# Designing a minibinder against a bacterial cytoplasmic protein

A leucine in a long, glycine-rich loop is the landmark of this site, with binder side chains from separate helices gathered around it. The target is a bacterial cytoplasmic protein, or possibly one domain of it, and the binder is a 92-residue helical miniprotein.

Target sequence: MKDHTHDFVEDYTGLVGYGLDRDTDEATVQFYLQKFSDDVCMRKILPRMEQKDLDTVFELISELLRKHFSEPEYHAVFLKDESHGS

Starting binder: SEEYRKMLEKRLHLIQAMIEFLKDLKEKGDVDQAIKNMFEKNPDLASPPILIALRLQVEVAGRFKTLKEGIDVAVGMLEKIEKRHKEELKKV

The predicted pose of the binder on its target:
Amino acid sequence: MKDHTHDFVEDYTGLVGYGLDRDTDEATVQFYLQKFSDDVCMRKILPRMEQKDLDTVFELISELLRKHFSEPEYHAVFLKDESHGS
Amino acid sequence: SEEYRKMLEKRLHLIQAMIEFLKDLKEKGDVDQAIKNMFEKNPDLASPPILIALRLQVEVAGRFKTLKEGIDVAVGMLEKIEKRHKEELKKV
């Protein structure tokens, strides 16, 4: 039975553990983030978070998007709003 | 290169502890006891992030036909990483 929205989380059979090697760090971060983003997880955890927790997560994601995406990539990949824009 | 050497040694310590954990789990089949044994032997690794990673590794191992097969795959991957880090340490 499929319990997760993301195919990576459902299908991944590699190592999990931060601090093992770079490739495993990347996979572990993806695994963590995609599990965290599950609708049930988010519905339960968000009302329990302090404003400081919300600020930390929002600022981290915003900074990573700004740092690593060009403006067109940001709109194409994250916002998914370029069908008739610009 | 003292920072790089410390990083490799820290990685090796975690890798080796995880190999021992998985082998303990494979032999005795008790996840909670294997976690307890690992943290007792390695108190410096006893933390919520490592606990979560161990449980997730067991979840991933359970995706194979048998848990023992999933453990063998994970140990094989860890041993490859272990070998690479040991070789890197010889250069430092």

All structures and binding outcomes here are computed, with nothing measured in the laboratory. Each round edits the parent sequence, meaning the best binder so far, and is judged against it.

## Round 1

How does R63A/F64Q alter the way the binder recognises the target?

Predicted recognition worsens, so the parent sequence stays. The binder's R63 hydrogen-bonds to the backbone of target V9, E10 and Y12, while its F64 rests against target T13. Alanine cannot supply those bonds, and glutamine removes the ring. Either loss may matter, but the variant cannot be placed reliably on the target.

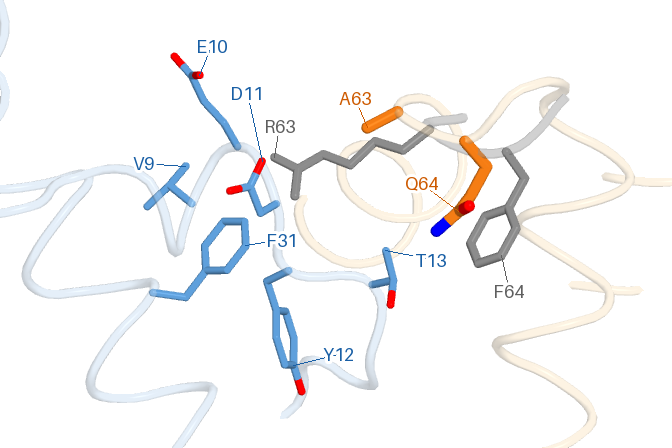
R63A/F64Q near target V9, E10, Y12 and T13, with old side chains gray, new ones orange and target residues blue. Here and below, any dashes link polar atoms that lie close in one sampled model; the text counts only contacts that most of the models share.

## Round 2

What happens to binding in the R11E/L56R variant?

It is predicted to fall, and the edits are dropped. Binder R11 only grazes the target, but L56 nestles among target V16, F31, Y32 and K35. A charge plausibly suits that greasy patch poorly, though the new arrangement is too uncertain to confirm this.

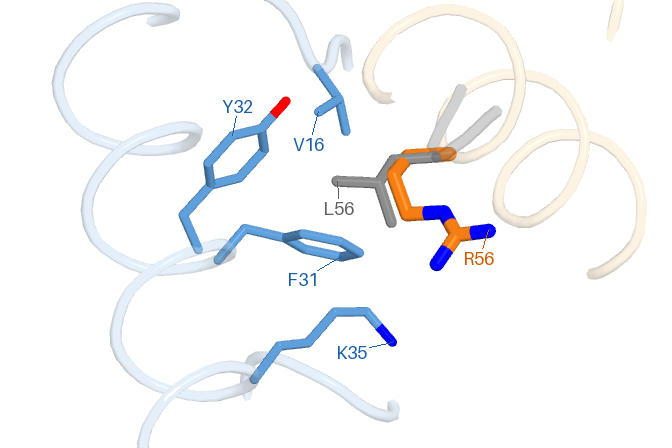
L56R beside target V16, F31, Y32 and K35.

## Round 3

If F64Y/A74L were made, would you call the result a stronger or weaker binder?

Stronger, by prediction, and it becomes the parent sequence. Tyrosine keeps the packing against target T13 and adds a hydrogen bond to its backbone. Leucine covers target G14 and L15, where alanine hardly reached. Binder I15 and Q57 also gain packing on target L20 and V16, respectively. Both edits could contribute.

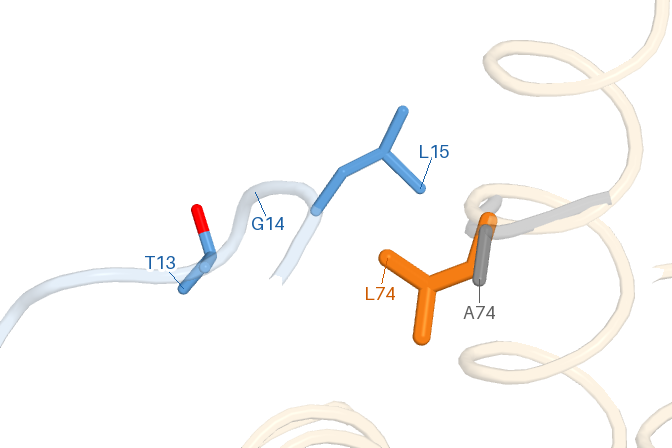
A74L beside target T13, G14 and L15.

## Round 4

How does V60R/R63E change recognition of the target?

Modelled recognition worsens, and neither edit is kept. Binder R60 hydrogen-bonds to the backbone of target Y12 and G14 but gives up valine's contact with target F31. Glutamate at 63 holds nothing steadily, probably because it cannot donate to backbone carbonyls. The salt bridge from binder E59 to target K35 also disappears.

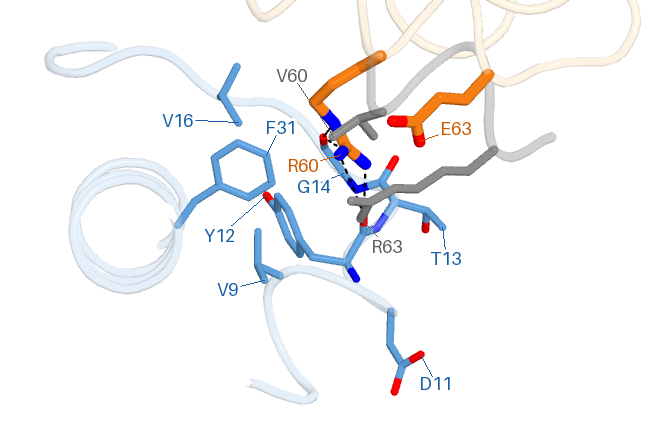
V60R/R63E with target V9, Y12, G14 and F31.

## Round 5

What happens to binding with Y64H/L74A?

It is expected to go down, leaving the parent sequence in place. Histidine still leans on target T13 but lacks tyrosine's backbone hydrogen bond, and alanine withdraws from target G14 and L15. Together they undo the main contacts gained in round 3.

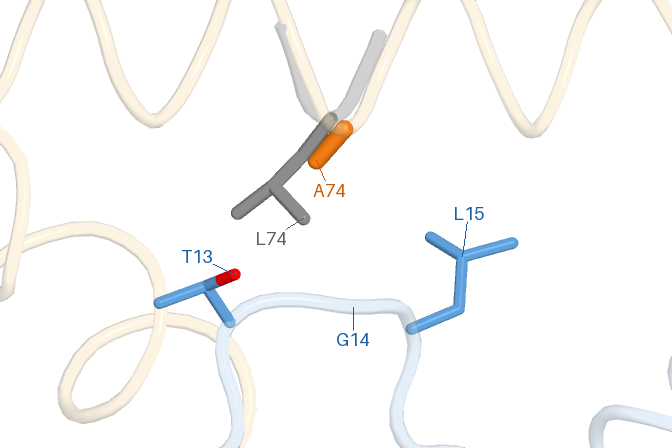
L74A next to target T13, G14 and L15.

## Round 6

Would Q57I/R63D make a stronger or weaker binder?

Much weaker, the prediction says, and it is discarded. Binder Q57 hydrogen-bonds to the backbone of target G14 and V16, as R63 does earlier in the target chain. Neither isoleucine nor aspartate offers a side-chain donor, and target E10 and D11 may repel the aspartate. No dependable structure emerges to check this.

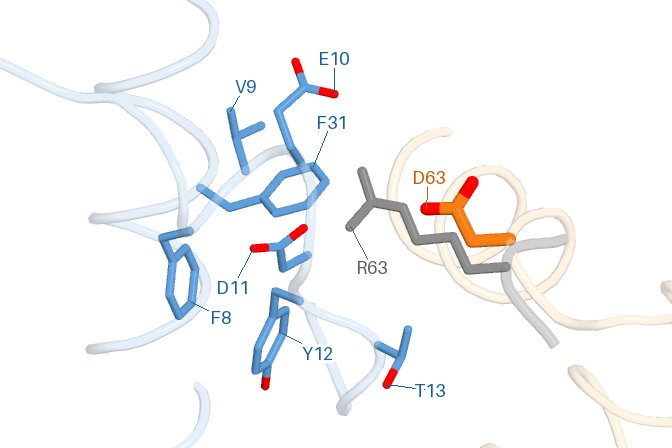
R63D near target V9, E10, D11 and Y12.

## Round 7

How does V60M/L74H affect recognition?

Predicted recognition is essentially unchanged, and the parent sequence is retained. Methionine keeps valine's partners and adds target V16. Histidine covers target G14 and L15, as leucine does, and bonds to the T13 backbone. Losses elsewhere, including binder E59's salt bridge and I52's packing on target Y32, may offset these gains.

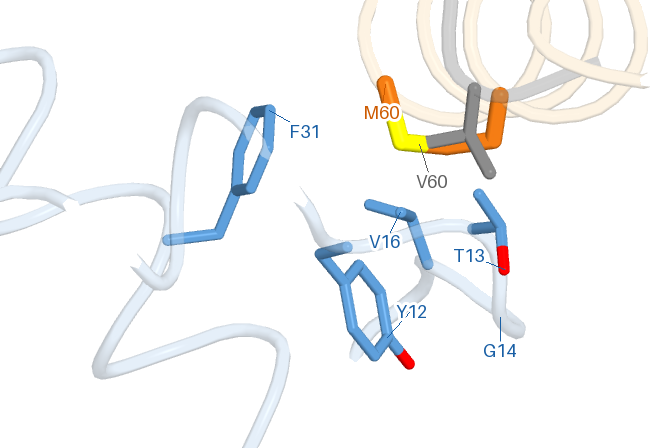
V60M among target Y12, T13, V16 and F31.

## Round 8

Where does binding go in the R63Q/R84E variant?

Down, as computed, so the edits are set aside. Glutamine merely brushes target V9 through Y12, apparently too short to reproduce arginine's backbone bonds. Binder R84 only skims target D21 in the parent sequence, and glutamate, which shares that residue's charge, finds no lasting partner.

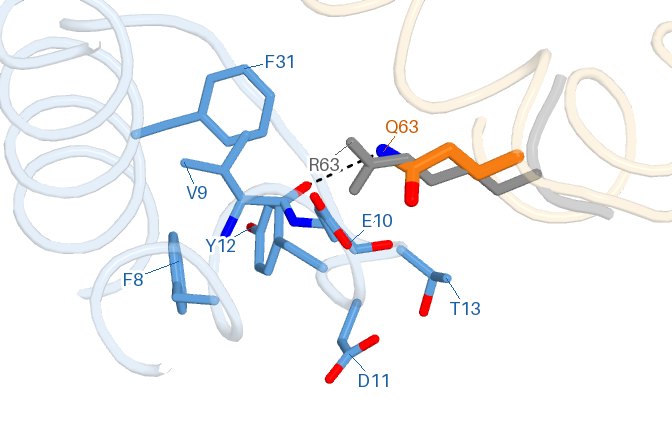
R63Q facing target V9, E10, D11 and Y12.

## Round 9

If L14V/V60W were made, would you expect stronger or weaker binding?

Far weaker binding is predicted, and the variant is rejected. Binder L14 lies against target G19 and L20, and binder V60 fits among target Y12, T13 and F31. Tryptophan may be too bulky, and valine at 14 may fall short, but the modelled complex is too doubtful to tell.

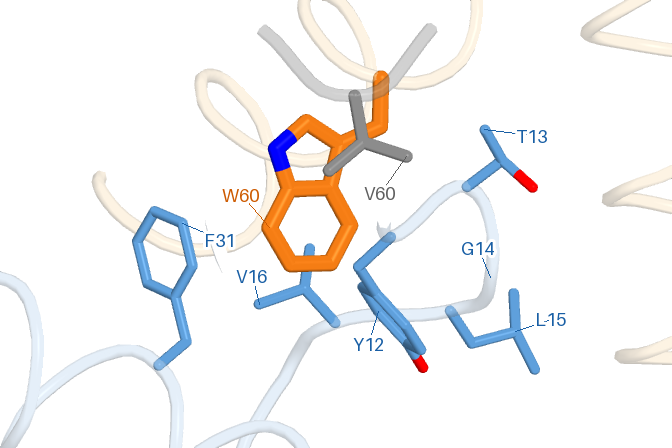
V60W with target Y12, T13 and F31.

## Round 10

How does Y64Q/L74A alter recognition?

It worsens in the prediction, and the parent sequence stands. Glutamine scarcely reaches target T13, losing tyrosine's packing and hydrogen bond, while alanine leaves target G14 and L15 largely uncovered. As in round 5, the positions change together, so their shares cannot be separated.

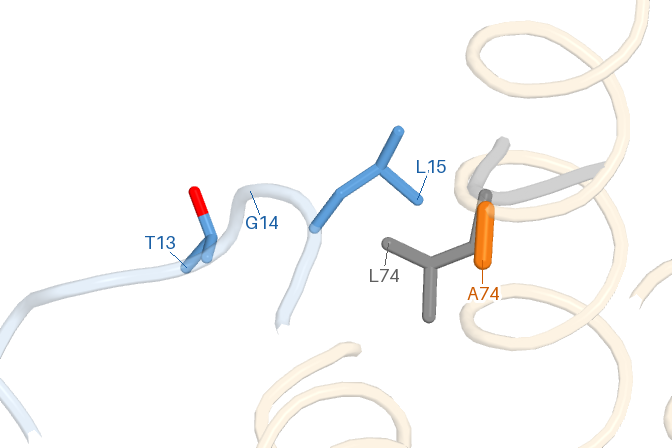
L74A opposite target T13, G14 and L15.

## Round 11

What happens to binding in the I15A/M77K variant?

It is predicted to rise, giving a new parent sequence. Lysine packs against target G14 and L15 just as methionine did, while alanine mostly releases target L20. Binder R11 now bonds to the backbone of target G19 and forms a salt bridge with target D25. Trimming position 15, one helical turn away, may give that arginine room.

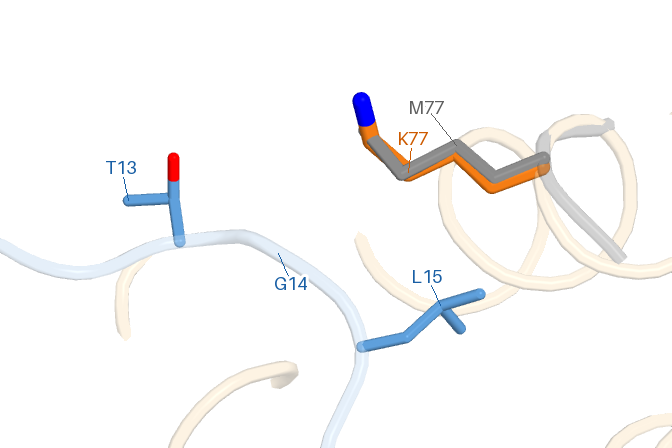
M77K alongside target T13, G14 and L15.

## Round 12

Would you call the I81H/H85R variant stronger or weaker?

Much weaker, as modelled, and it is dropped. Histidine at 81 keeps isoleucine's packing on target L20 and D21 and adds hydrogen bonds, while arginine at 85 preserves the bond to the L20 backbone. However, binder R11 loses its hold on target G19 and its packing on D21. Disturbing that neighbour may outweigh the new bonds, though the contacts hardly explain so large a fall.

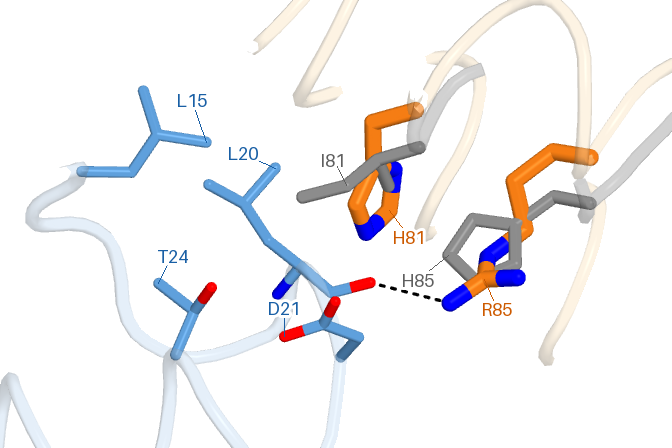
I81H/H85R around target L20 and D21.

## Round 13

What does R11E/L74A do to recognition?

Computed recognition declines, so the parent sequence holds. Glutamate still touches target G19 and L20 but loses arginine's backbone bond and its salt bridge to target D25. Alanine again uncovers target G14 and L15. Charge repulsion and lost packing could both contribute.

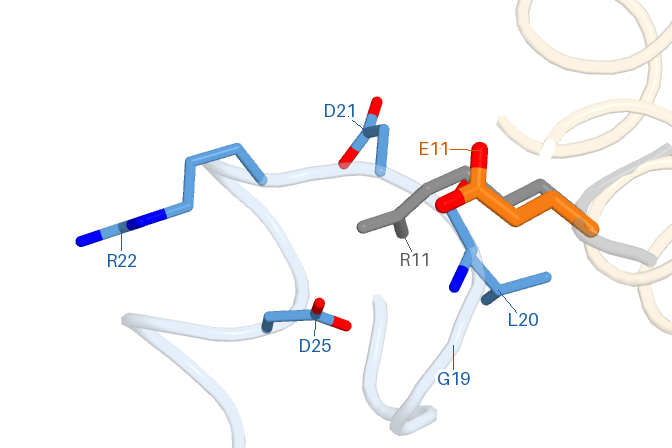
R11E near target G19, L20, D21 and D25.

## Round 14

What becomes of binding with K10R/A53D?

It is expected to go up, and this variant becomes the parent sequence. Binder position 10 has no stable contact before or after. At 53, alanine only grazed the loop, whereas aspartate packs against target G17 and Y32 and hydrogen-bonds to Y32 and the Y18 backbone. This suggests a useful polar niche, although A53D is not tested alone.

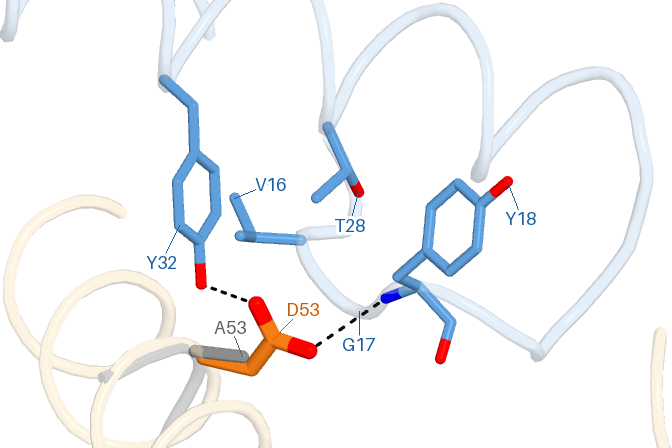
A53D among target G17, Y18 and Y32.

## Round 15

If R11Y/H85K were made, would the binder be stronger or weaker?

Weaker, by prediction, and neither edit survives. Tyrosine rests on target G19 but cannot replace arginine's salt bridge to target D25. Lysine loses histidine's hydrogen bond to the backbone of target L20. Both changes seem to loosen the polar grip on this end of the loop.

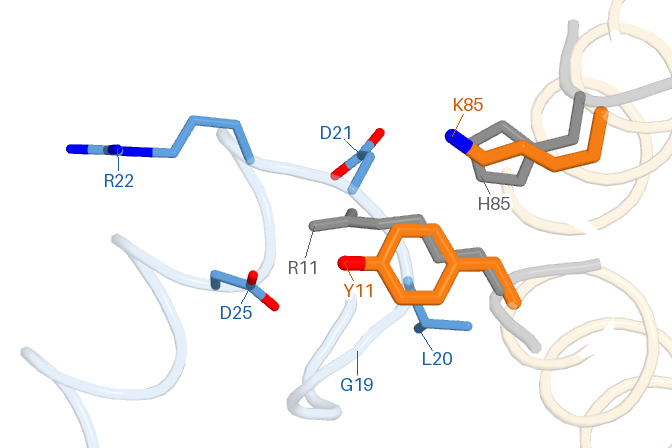
R11Y/H85K with target G19, L20, D21 and D25.

## Round 16

How does R63K/L74A change the way the binder recognises the target?

Predicted recognition suffers, and the parent sequence remains. Lysine preserves arginine's bonds to the backbone of target V9, E10 and Y12. Alanine gives up leucine's packing, and binder Q57 and K77 lose contacts with target G14. The structure points toward position 74 without isolating it.

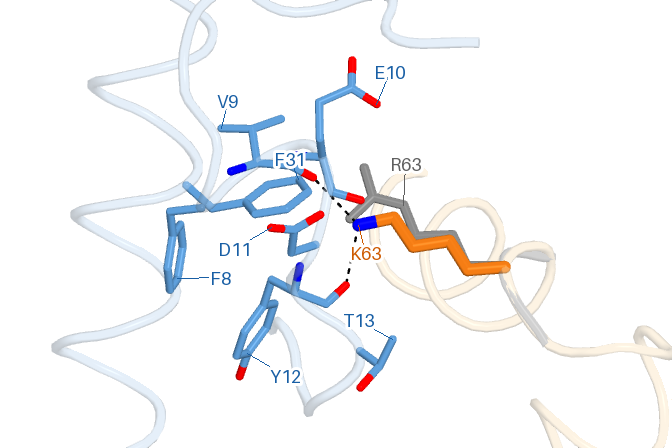
R63K beside target V9, E10, Y12 and T13.

## Round 17

What happens to binding in the Y64R/I81A variant?

It is predicted to drop sharply, and the edits are discarded. Arginine loses tyrosine's hold on target T13, and alanine forfeits isoleucine's packing against target L20 and D21. Binder R11's salt bridge to target D25 also breaks. Loosening both ends of the loop at once may explain the size of the loss.

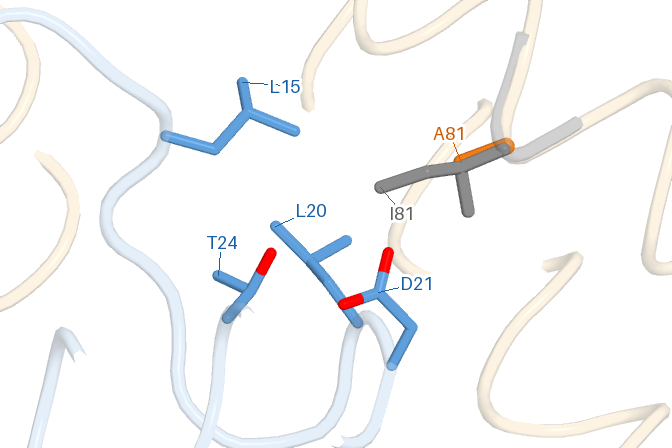
I81A near target L15, L20 and D21.

## Round 18

Would L14K/K77M give a stronger or weaker binder?

Neither, as predicted binding is comparable and the parent sequence stays. Lysine at 14 keeps leucine's contact with target L20 and trades G19 for packing and a backbone bond at target Y18. Methionine at 77 covers target G14 and L15 as lysine does, suggesting that a long side chain matters more there than charge.

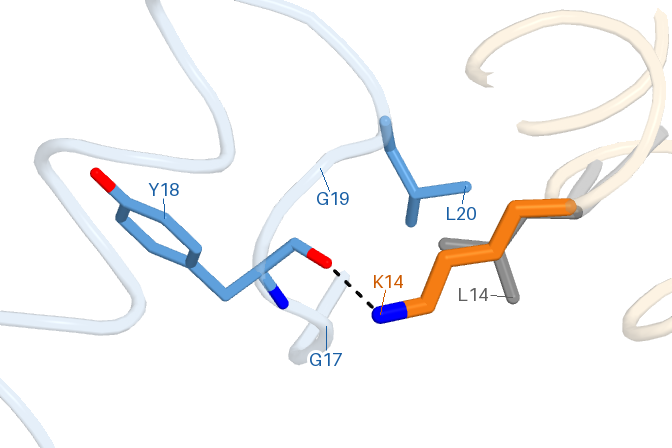
L14K next to target Y18, G19 and L20.

## Round 19

How does L51A/R63K alter recognition?

Modelled recognition is about the same, and the edits are not carried forward. Binder position 51 has no steady partner either way. Lysine again keeps arginine's backbone bonds, while its packing shifts from target E10 and F31 to T13. This tolerance supports the inference that L74A causes the decline in round 16.

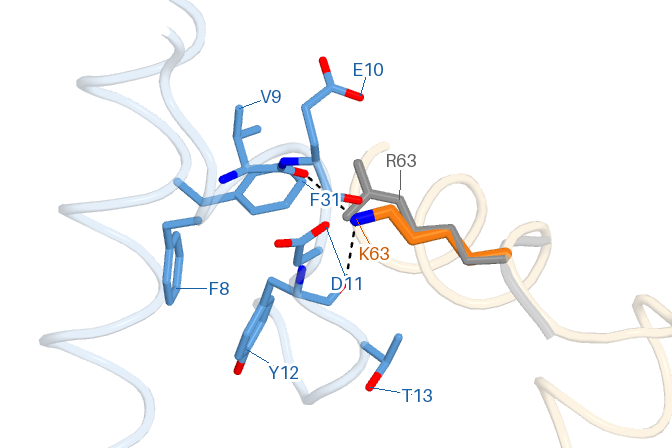
R63K with target V9, E10, Y12, T13 and F31.

## Which design comes out best?

The round 14 design does, with far better predicted binding than the start. It carries K10R/I15A/A53D/F64Y/A74L/M77K.

Final binder: SEEYRKMLERRLHLAQAMIEFLKDLKEKGDVDQAIKNMFEKNPDLASPPILIDLRLQVEVAGRYKTLKEGIDVLVGKLEKIEKRHKEELKKV

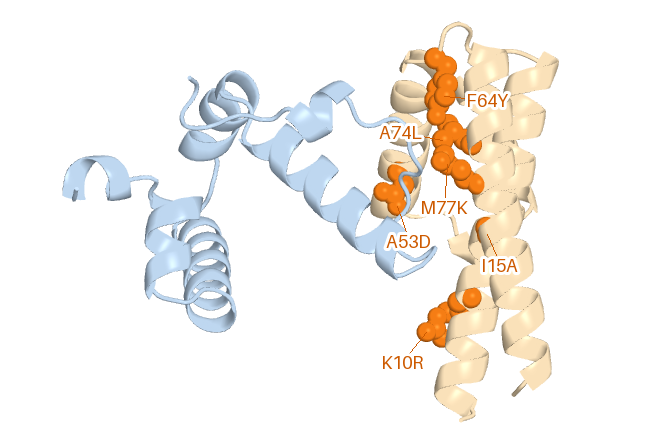
The whole final complex, with the target pale blue, the binder pale orange and side chains that differ from the start as orange spheres.

## What does this target want from a binder?

The predictions favor hydrogen bonds to the target's backbone from V9 to L20, supported by close packing. Because edits come in pairs, preferences at single positions are inferences.

On the binder, the favored polar set is a long positive donor at 63, either arginine or lysine, with glutamine at 57, tyrosine at 64 and histidine at 85. Arginine at 11 complements target D25, perhaps helped by a small residue at 15. Aspartate at 53 suits the niche by target Y18 and Y32.

For packing, the predictions favor binder L56 and a moderately sized residue at 60, valine or methionine, against target F31. Leucine or histidine at 74 and a long chain at 77 cover target G14 and L15, while binder L14, M18, L78 and I81 surround target L20.

They disfavor acidic residues at binder positions 11 and 63, alanine at 74 or 81, arginine at 56 or 60, and tryptophan at 60. Extra hydrogen bonds appear to help predicted binding only when the neighbouring contacts survive.